# A nanobody against Acetobacter YjgF

The nanobody covered a largely hydrophobic surface of the translation initiation inhibitor YjgF from Acetobacter. There, a helical stretch rich in phenylalanine lay beside a strand bearing methionine, leucine and tryptophan, with a few charged side chains nearby.

Target sequence: MTQKQQADRALVKQHTPHLKHITGGFVLSGITAPHIKGLDMAEQCRAALEQGVELLAKQGHALHDVTHILCTVADAENFPSCFPVFRQFFPSISPTMTLMWLKDAPSSQPKIIFELVVQEEMLEAQEEDYAF

Starting nanobody: QVQLVESGGGLVQAGGTLKLSCAASGSISNIYSMAWYRQAPGKQRELVASITPLGRTNYADSVKGRFTISKDNAENTLYLRMNSLKPEDTAVYYCKAEKFGFTELEDYWGQGTQVTVSS

Structure prediction before any mutation:
Amino acid sequence: MTQKQQADRALVKQHTPHLKHITGGFVLSGITAPHIKGLDMAEQCRAALEQGVELLAKQGHALHDVTHILCTVADAENFPSCFPVFRQFFPSISPTMTLMWLKDAPSSQPKIIFELVVQEEMLEAQEEDYAF
Amino acid sequence: QVQLVESGGGLVQAGGTLKLSCAASGSISNIYSMAWYRQAPGKQRELVASITPLGRTNYADSVKGRFTISKDNAENTLYLRMNSLKPEDTAVYYCKAEKFGFTELEDYWGQGTQVTVSS
Repeated sequence: MTQKQQADRALVKQHTPHLKHITGGFVLSGITAPHIKGLDMAEQCRAALEQGVELLAKQGHALHDVTHILCTVADAENFPSCFPVFRQFFPSISPTMTLMWLKDAPSSQPKIIFELVVQEEMLEAQEEDYAF
Repeated sequence: QVQLVESGGGLVQAGGTLKLSCAASGSISNIYSMAWYRQAPGKQRELVASITPLGRTNYADSVKGRFTISKDNAENTLYLRMNSLKPEDTAVYYCKAEKFGFTELEDYWGQGTQVTVSS
């Protein structure tokens, strides 16, 4: 595999949904808007979370089962436009979230990428030990 | 909880320079933006300068060209370099952080540091 082919494969993997099993749960990675052309930050956020709902349902789960989110943001200036979308999709609970900011992302890069973690065996300890 | 501790204030002659520091500690993941505000006696607190996660800065017109905001992400410390200080810059300077609270930004404030510019 050439160096370009390895870089291209890594880029595709980053933007293509995939599931990884972990102890006590799973991780859904590469969750983005399926089509980004012409969509602003909030629209891409909404489309990505809609995709996340569908993928979680295939695993027998829903957004309220998500315990952790890794959110990679390529358009930091407009990130607050996502807050109404977060309110819509997470009305009852707020999973923990880690934010990663991308500098100088090209226009072909999704503005926002989600990794959704479902960690079933830590929920009880998490409630007792977590500070917000 | 985010704790913000300012330092570097003091007495300086007009035309002088000071560098303020604000050390952030506690639950400091997901800080979205940081800023310096100031409050002179009998006046409302006003924005001096702000900085976003990727380094975009904004300045009050009264300090443009004289003050520089910067952040050291490895040390989680916000700075304000103040050059060409004037008596009207005399105020308590406050550090502010806006933390991502999932559906809103949550504000955290430091205790303030006094800057006094003598004529």

Every structure was computed, and every verdict on binding came from a predicted score rather than a measurement. Numbering is sequential along each chain, not by an antibody scheme. Each mutant was compared with its parent, the best design up to that point.

## CDR1 and CDR3 along the helical face

The first mutant changed binder tyrosine 32 to alanine. This CDR1 tyrosine had hydrogen-bonded to the backbone of target Ala76 and rested against Phe79, Pro80 and Trp101. The mutant ranked lower and could not be placed reliably on the target. A methyl group probably replaced neither the ring's packing nor its hydrogen bond.

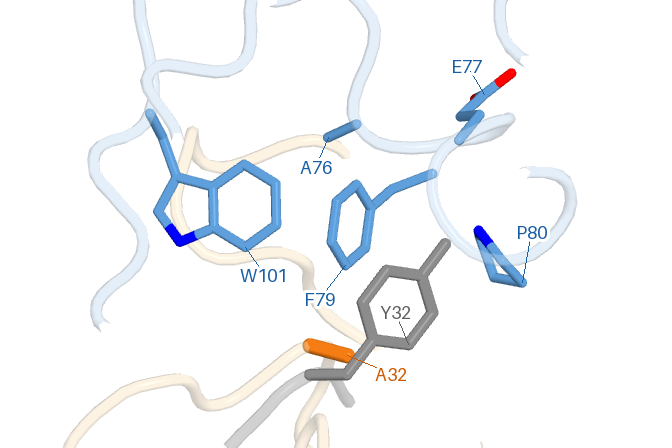
Tyrosine 32 (gray, old) to alanine (orange, new), with target Ala76, Phe79, Pro80 and Trp101 in blue. In every panel, a dashed line is a polar contact in that particular model; the text goes by what most predictions agree on, which may be fewer bonds.

Three replacements came together next: tyrosine 32 to phenylalanine, phenylalanine 100 to histidine and leucine 105 to glycine. In CDR3, Phe100 had touched target Phe79, Phe83, Phe86, Met97 and Leu99, while Leu105 had leaned on target Phe83. Predicted binding was far weaker, with no dependable pose. The missing hydroxyl, the more polar ring and the deleted side chain could each have contributed.

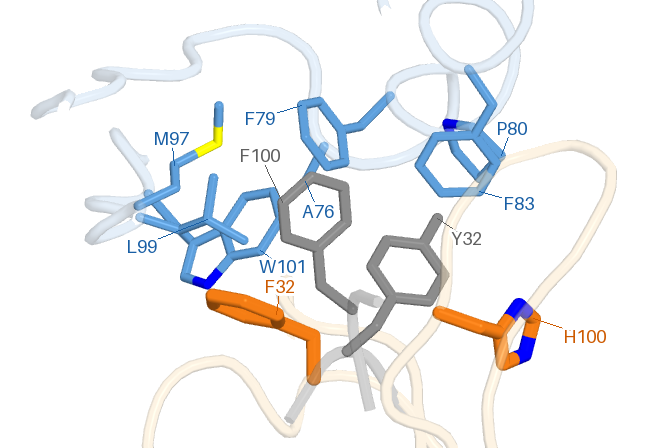
Tyrosine 32 to phenylalanine and phenylalanine 100 to histidine, laid onto the parent's pose near target Phe79, Phe83 and Trp101.

Threonine 103 to serine altered a CDR3 residue that lay against target Phe86 and Arg87 and hydrogen-bonded to Arg87 through its own backbone. The rank was essentially unchanged, and the parent stayed. Serine kept both Arg87 contacts but lost Phe86, while binder Pro53 gained target Ala76. The threonine methyl apparently mattered little.

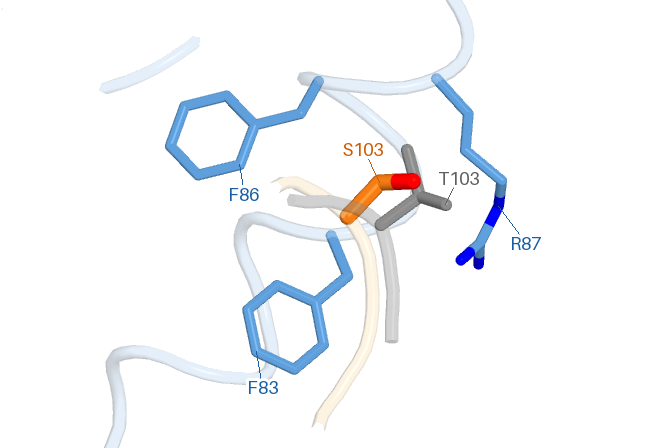
Threonine 103 to serine, beside target Phe83, Phe86 and Arg87.

Glutamate 104 to aspartate shortened a CDR3 side chain that only grazed target Phe83. This mutant was superior by the score and became the parent. Aspartate kept the negative charge and the same marginal touch, so the contacts did not explain the gain.

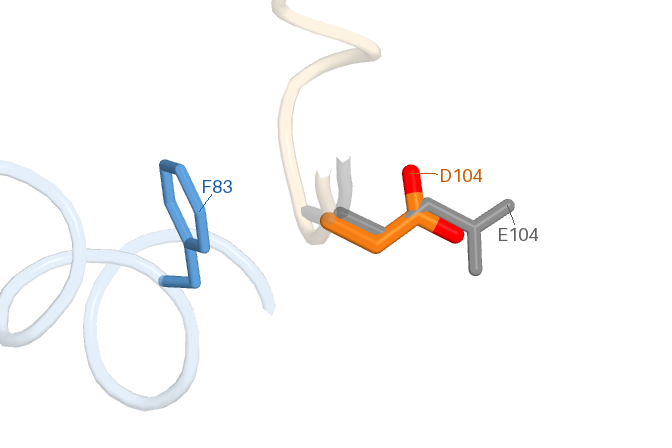
Glutamate 104 to aspartate, near target Phe83.

## CDR2 and CDR1 around target Ala76 and Trp101

In CDR2, leucine 54 to phenylalanine enlarged a residue seated among target Ala76, Trp101, Leu102 and Lys103. A large predicted loss followed, and the binder's placement became uncertain. The rigid ring may have been too bulky for that site.

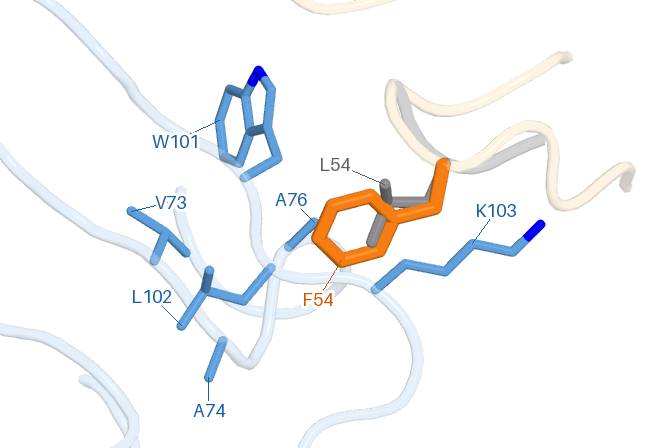
Leucine 54 to phenylalanine, among target Ala76, Trp101, Leu102 and Lys103.

Another mutant combined tyrosine 32 to threonine, leucine 54 to glutamine and phenylalanine 102 to tyrosine. In this parent, Tyr32 bonded to the backbones of both target Ala76 and Glu77, and Leu54 sat as before. Binder Phe102 contacted target Phe86, Phe90, Ser94, Pro95 and Met97. The combination ranked far lower and gave no trustworthy pose. It removed one ring and put polar groups into two mostly nonpolar sites, any of which might have been costly.

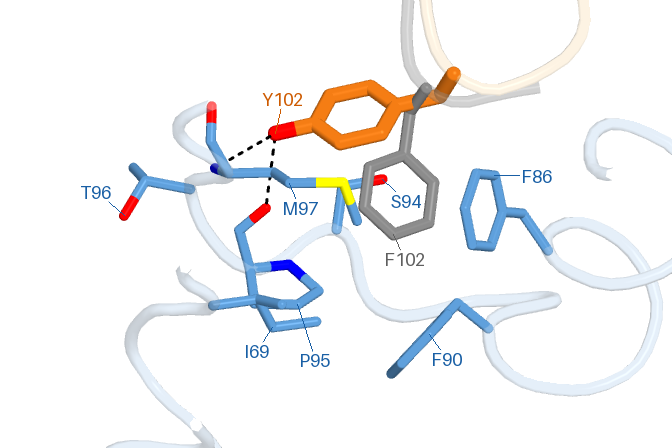
Phenylalanine 102 to tyrosine, with target Phe86, Phe90, Pro95 and Met97.

Tyrosine 32 to phenylalanine was then made alone, at the residue that bonded to the target backbone and lay against Ala76, Phe79, Pro80 and Trp101. It was far inferior by the score, without a reliable pose. Since only the hydroxyl had been removed, its hydrogen bonds were probably central to holding the nanobody in place.

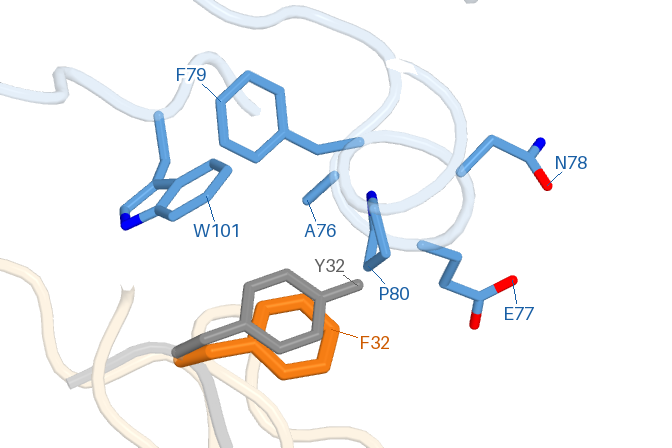
Tyrosine 32 to phenylalanine, near target Ala76, Glu77, Pro80 and Trp101.

Threonine 52 to leucine changed a CDR2 position that had no consistent contact with the target. The result was a predicted gain, and the replacement was carried forward. Leucine reached target Glu77, and binder Pro53 picked up target Ala76. The longer side chain likely added packing against the nonpolar stem of the glutamate.

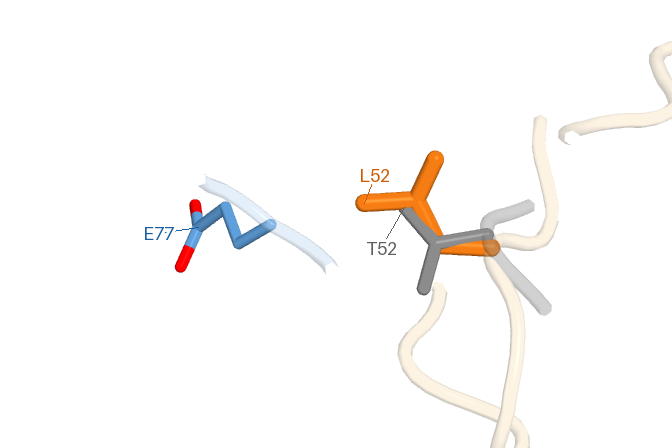
Threonine 52 to leucine, beside target Glu77.

## The phenylalanine cluster and the adjoining strand

Phenylalanine 100 to tyrosine, phenylalanine 102 to tryptophan and leucine 105 to tyrosine were made together. Between them, the old CDR3 residues had covered target Phe79, Phe83, Phe86 and Phe90, along with Met97 and Leu99 on the strand. Predicted binding was much weaker, and no clear pose emerged. Three larger side chains, each with a polar group, may have overcrowded this hydrophobic surface.

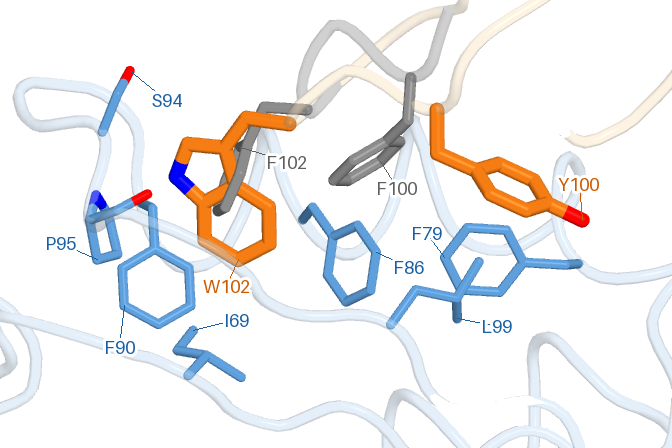
Phenylalanine 102 to tryptophan and phenylalanine 100 to tyrosine, with target Phe79, Phe86, Phe90 and Leu99.

The next mutant carried asparagine 30 to methionine, tyrosine 32 to aspartate and phenylalanine 100 to methionine. Asn30 in CDR1 had hydrogen-bonded to the backbone of target Met97 and Leu99, while binder Tyr32 and Phe100 both touched target Phe79. It ranked far below the parent and had no dependable placement. Losing the tyrosine was a plausible cause, although the three effects could not be separated.

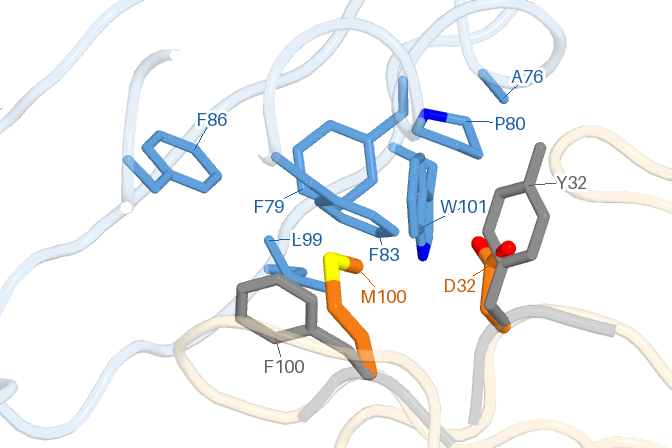
Phenylalanine 100 to methionine and tyrosine 32 to aspartate, laid onto the parent's pose near target Phe79, Phe83 and Trp101.

Asparagine 30 to histidine was tried with phenylalanine 102 to isoleucine and aspartate 104 to methionine. The old residues had respectively bonded to the target strand, sat between target Phe86 and Pro95, and brushed target Phe83. The predicted loss was large, leaving the pose unresolved. Disturbed strand bonds or the missing ring might have been responsible, but no replacement was isolated.

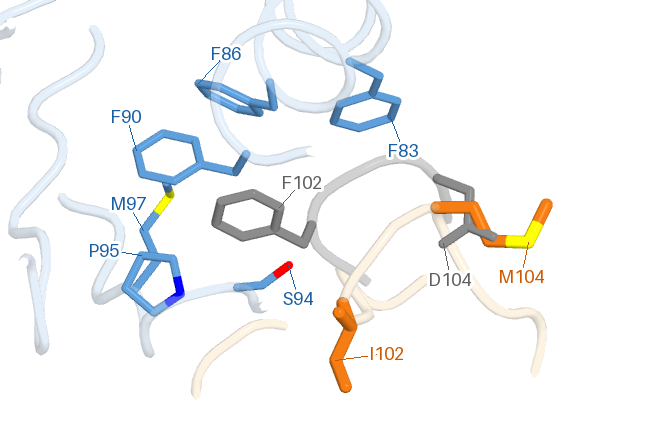
Phenylalanine 102 to isoleucine and aspartate 104 to methionine, laid onto the parent's pose near target Phe83, Phe86 and Phe90.

Tyrosine 32 to phenylalanine was also made in the parent carrying Leu52, where the tyrosine still bonded to target Ala76 and Glu77. It again ranked far lower and could not be placed with confidence. The added CDR2 packing evidently did not compensate for the hydroxyl.

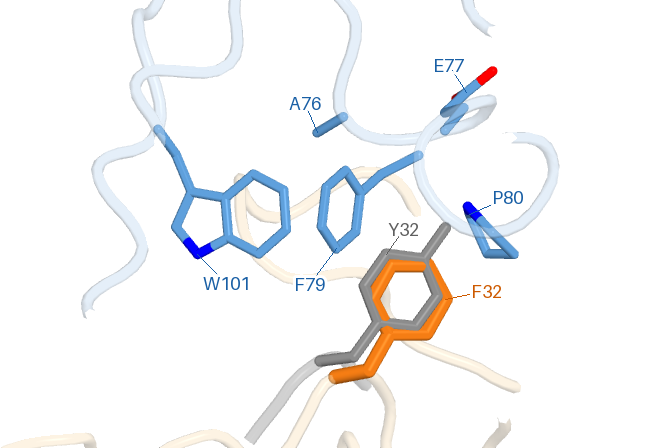
Tyrosine 32 to phenylalanine, with target Ala76, Glu77, Phe79 and Trp101.

Phenylalanine 102 to valine shrank the side chain that met target Phe86, Phe90, Ser94, Pro95 and Met97. Predicted binding was weaker. Valine only skimmed target Phe83 and Phe86, and binder Asn30 lost its packing against target Leu99. The small branched side chain seemed too short to fill the ring's pocket.

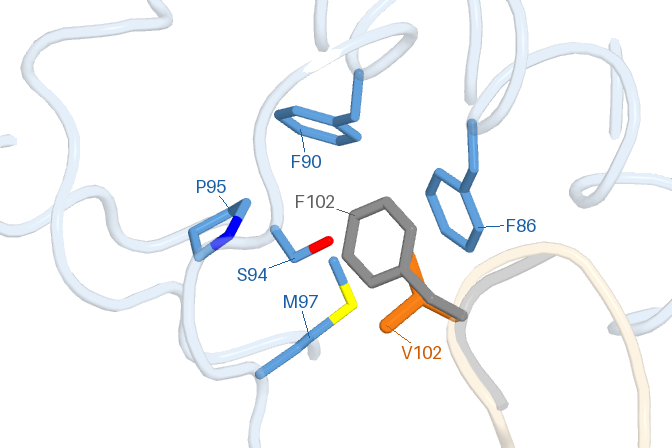
Phenylalanine 102 to valine, with target Phe86, Phe90, Pro95 and Met97.

Proline 53 to valine, phenylalanine 100 to leucine and threonine 103 to serine followed as a set. The proline had touched target Ala76 and Trp101, the phenylalanine had spanned helix and strand, and the threonine had met target Phe86 and Arg87. This mutant ranked higher and became the parent.

Val53 kept only target Trp101. Leu100 held target Phe79, Phe83 and Leu99 and gained Trp101, but gave up Phe86 and Met97. Ser103 lay against target Phe83 and Arg87 with its backbone bond intact. Elsewhere in the binder, Phe102 reached target Ile69, Tyr32 lost target Phe79, and Asn30 lost its bond to target Met97 and its packing against Leu99. The loops may have settled into a better overall fit. Serine alone had been neutral earlier, which pointed toward the other two replacements or the combination.

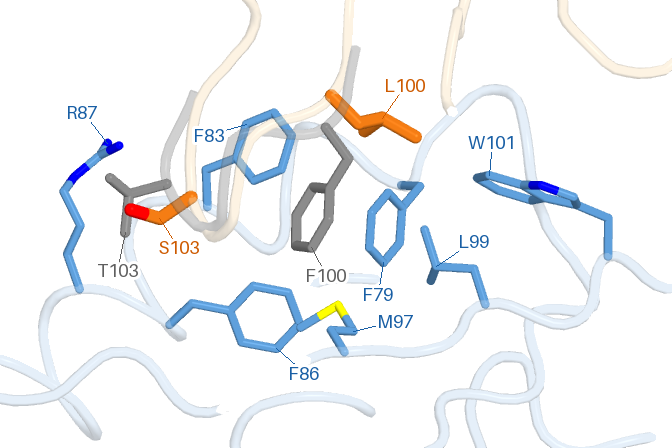
Phenylalanine 100 to leucine and threonine 103 to serine, with target Phe79, Phe83, Arg87 and Trp101.

## The edges near target Glu77 and Arg87

Tyrosine 32 to methionine was combined with valine 53 to alanine and serine 103 to asparagine. The tyrosine had bonded to target Ala76 and Glu77, the valine had touched Trp101, and the serine had met Phe83 and Arg87. The mutant was far inferior by the score and lacked a reliable pose. Methionine could not supply the hydroxyl's bonds, a likely cause, though the other replacements may have added to the loss.

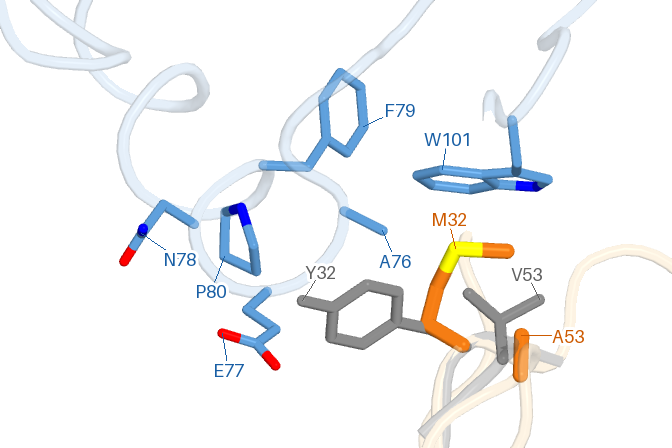
Tyrosine 32 to methionine and valine 53 to alanine, laid onto the parent's pose near target Ala76, Glu77 and Trp101.

Within CDR2, leucine 54 to valine came with arginine 56 to lysine and asparagine 58 to lysine. The leucine had contacted target Trp101 and Lys103, the arginine had packed against target Glu77 in a salt bridge, and the asparagine had no stable partner. Predicted binding was stronger, and all three were kept. Val54 touched target Ala76 and Trp101, while both new lysines formed salt bridges with target Glu77. A second positive charge plausibly helped, but the smaller residue at position 54 could also have contributed.

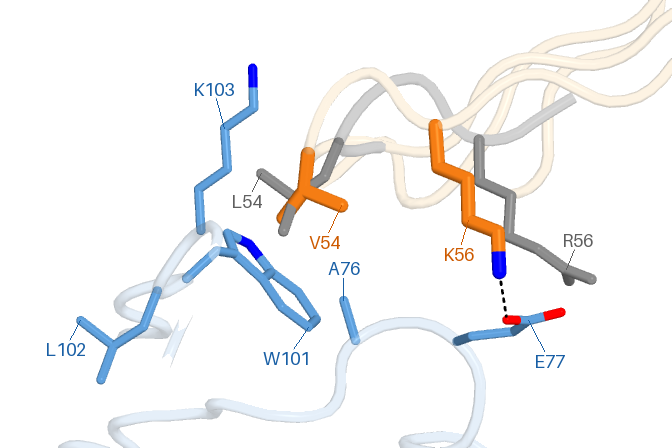
Leucine 54 to valine and arginine 56 to lysine, with target Ala76, Glu77, Trp101 and Lys103.

Aspartate 104 to serine removed a charge from the CDR3 residue that grazed target Phe83. The mutant ranked about level with the parent, which was retained. Serine made the same faint contact, and binder Ser103 lost its packing against target Arg87. A negative charge therefore seemed unnecessary here.

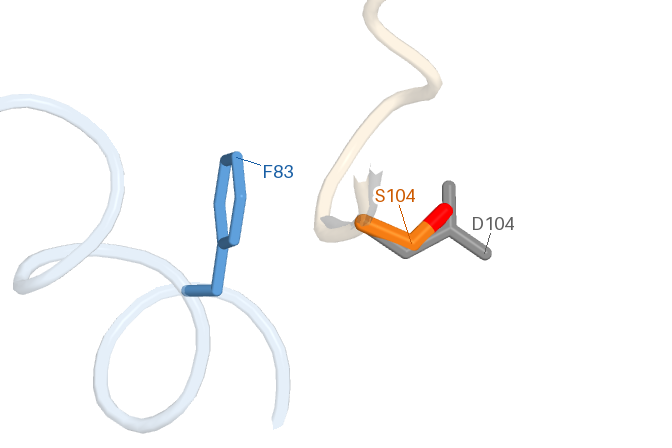
Aspartate 104 to serine, near target Phe83.

## The whole interface

The best design was the parent that carried the two new CDR2 lysines. It ranked far above the start and had a confidently predicted interface. Its new residues were Leu52, Val53, Val54, Lys56, Lys58, Leu100, Ser103 and Asp104.

Final nanobody: QVQLVESGGGLVQAGGTLKLSCAASGSISNIYSMAWYRQAPGKQRELVASILVVGKTKYADSVKGRFTISKDNAENTLYLRMNSLKPEDTAVYYCKAEKLGFSDLEDYWGQGTQVTVSS

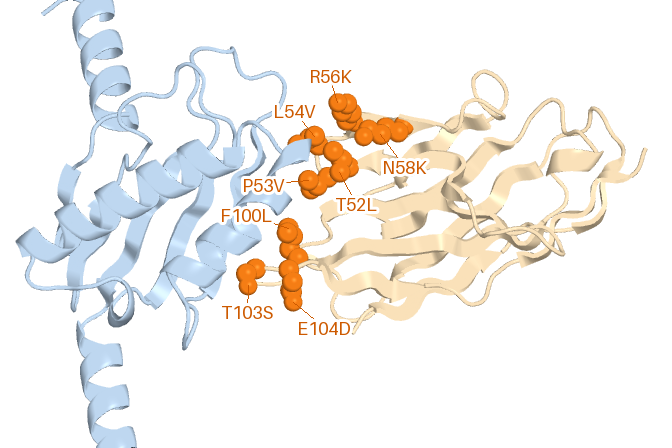
The final complex, with the target pale blue, the binder pale orange and side chains that differ from the start as orange spheres.

The predictions favored a binder built on two aromatic residues. Tyr32 bonded to the backbone of target Ala76 and Glu77, and every mutant lacking it ranked lower, even with phenylalanine in its place. Binder Phe102 filled the pocket lined by target Ile69, Phe86, Phe90, Ser94, Pro95 and Met97.

Around these, the predictions favored moderate aliphatic side chains, although several arrived only in combinations: leucine at binder position 100 against target Phe79, Phe83 and Trp101, and valines at 53 and 54 against Trp101. Target Glu77 was best served by leucine at binder position 52 and positive charges at 56 and 58. Serine or threonine at binder position 103 kept the backbone bond to target Arg87, and either aspartate or serine suited position 104.

The clearest things to avoid, by the score, were removing the hydroxyl at binder position 32, shrinking 102 to valine and placing phenylalanine at 54. With less certainty, because such replacements came in groups, the predictions also disfavored bulkier or more polar side chains against the target's phenylalanine cluster.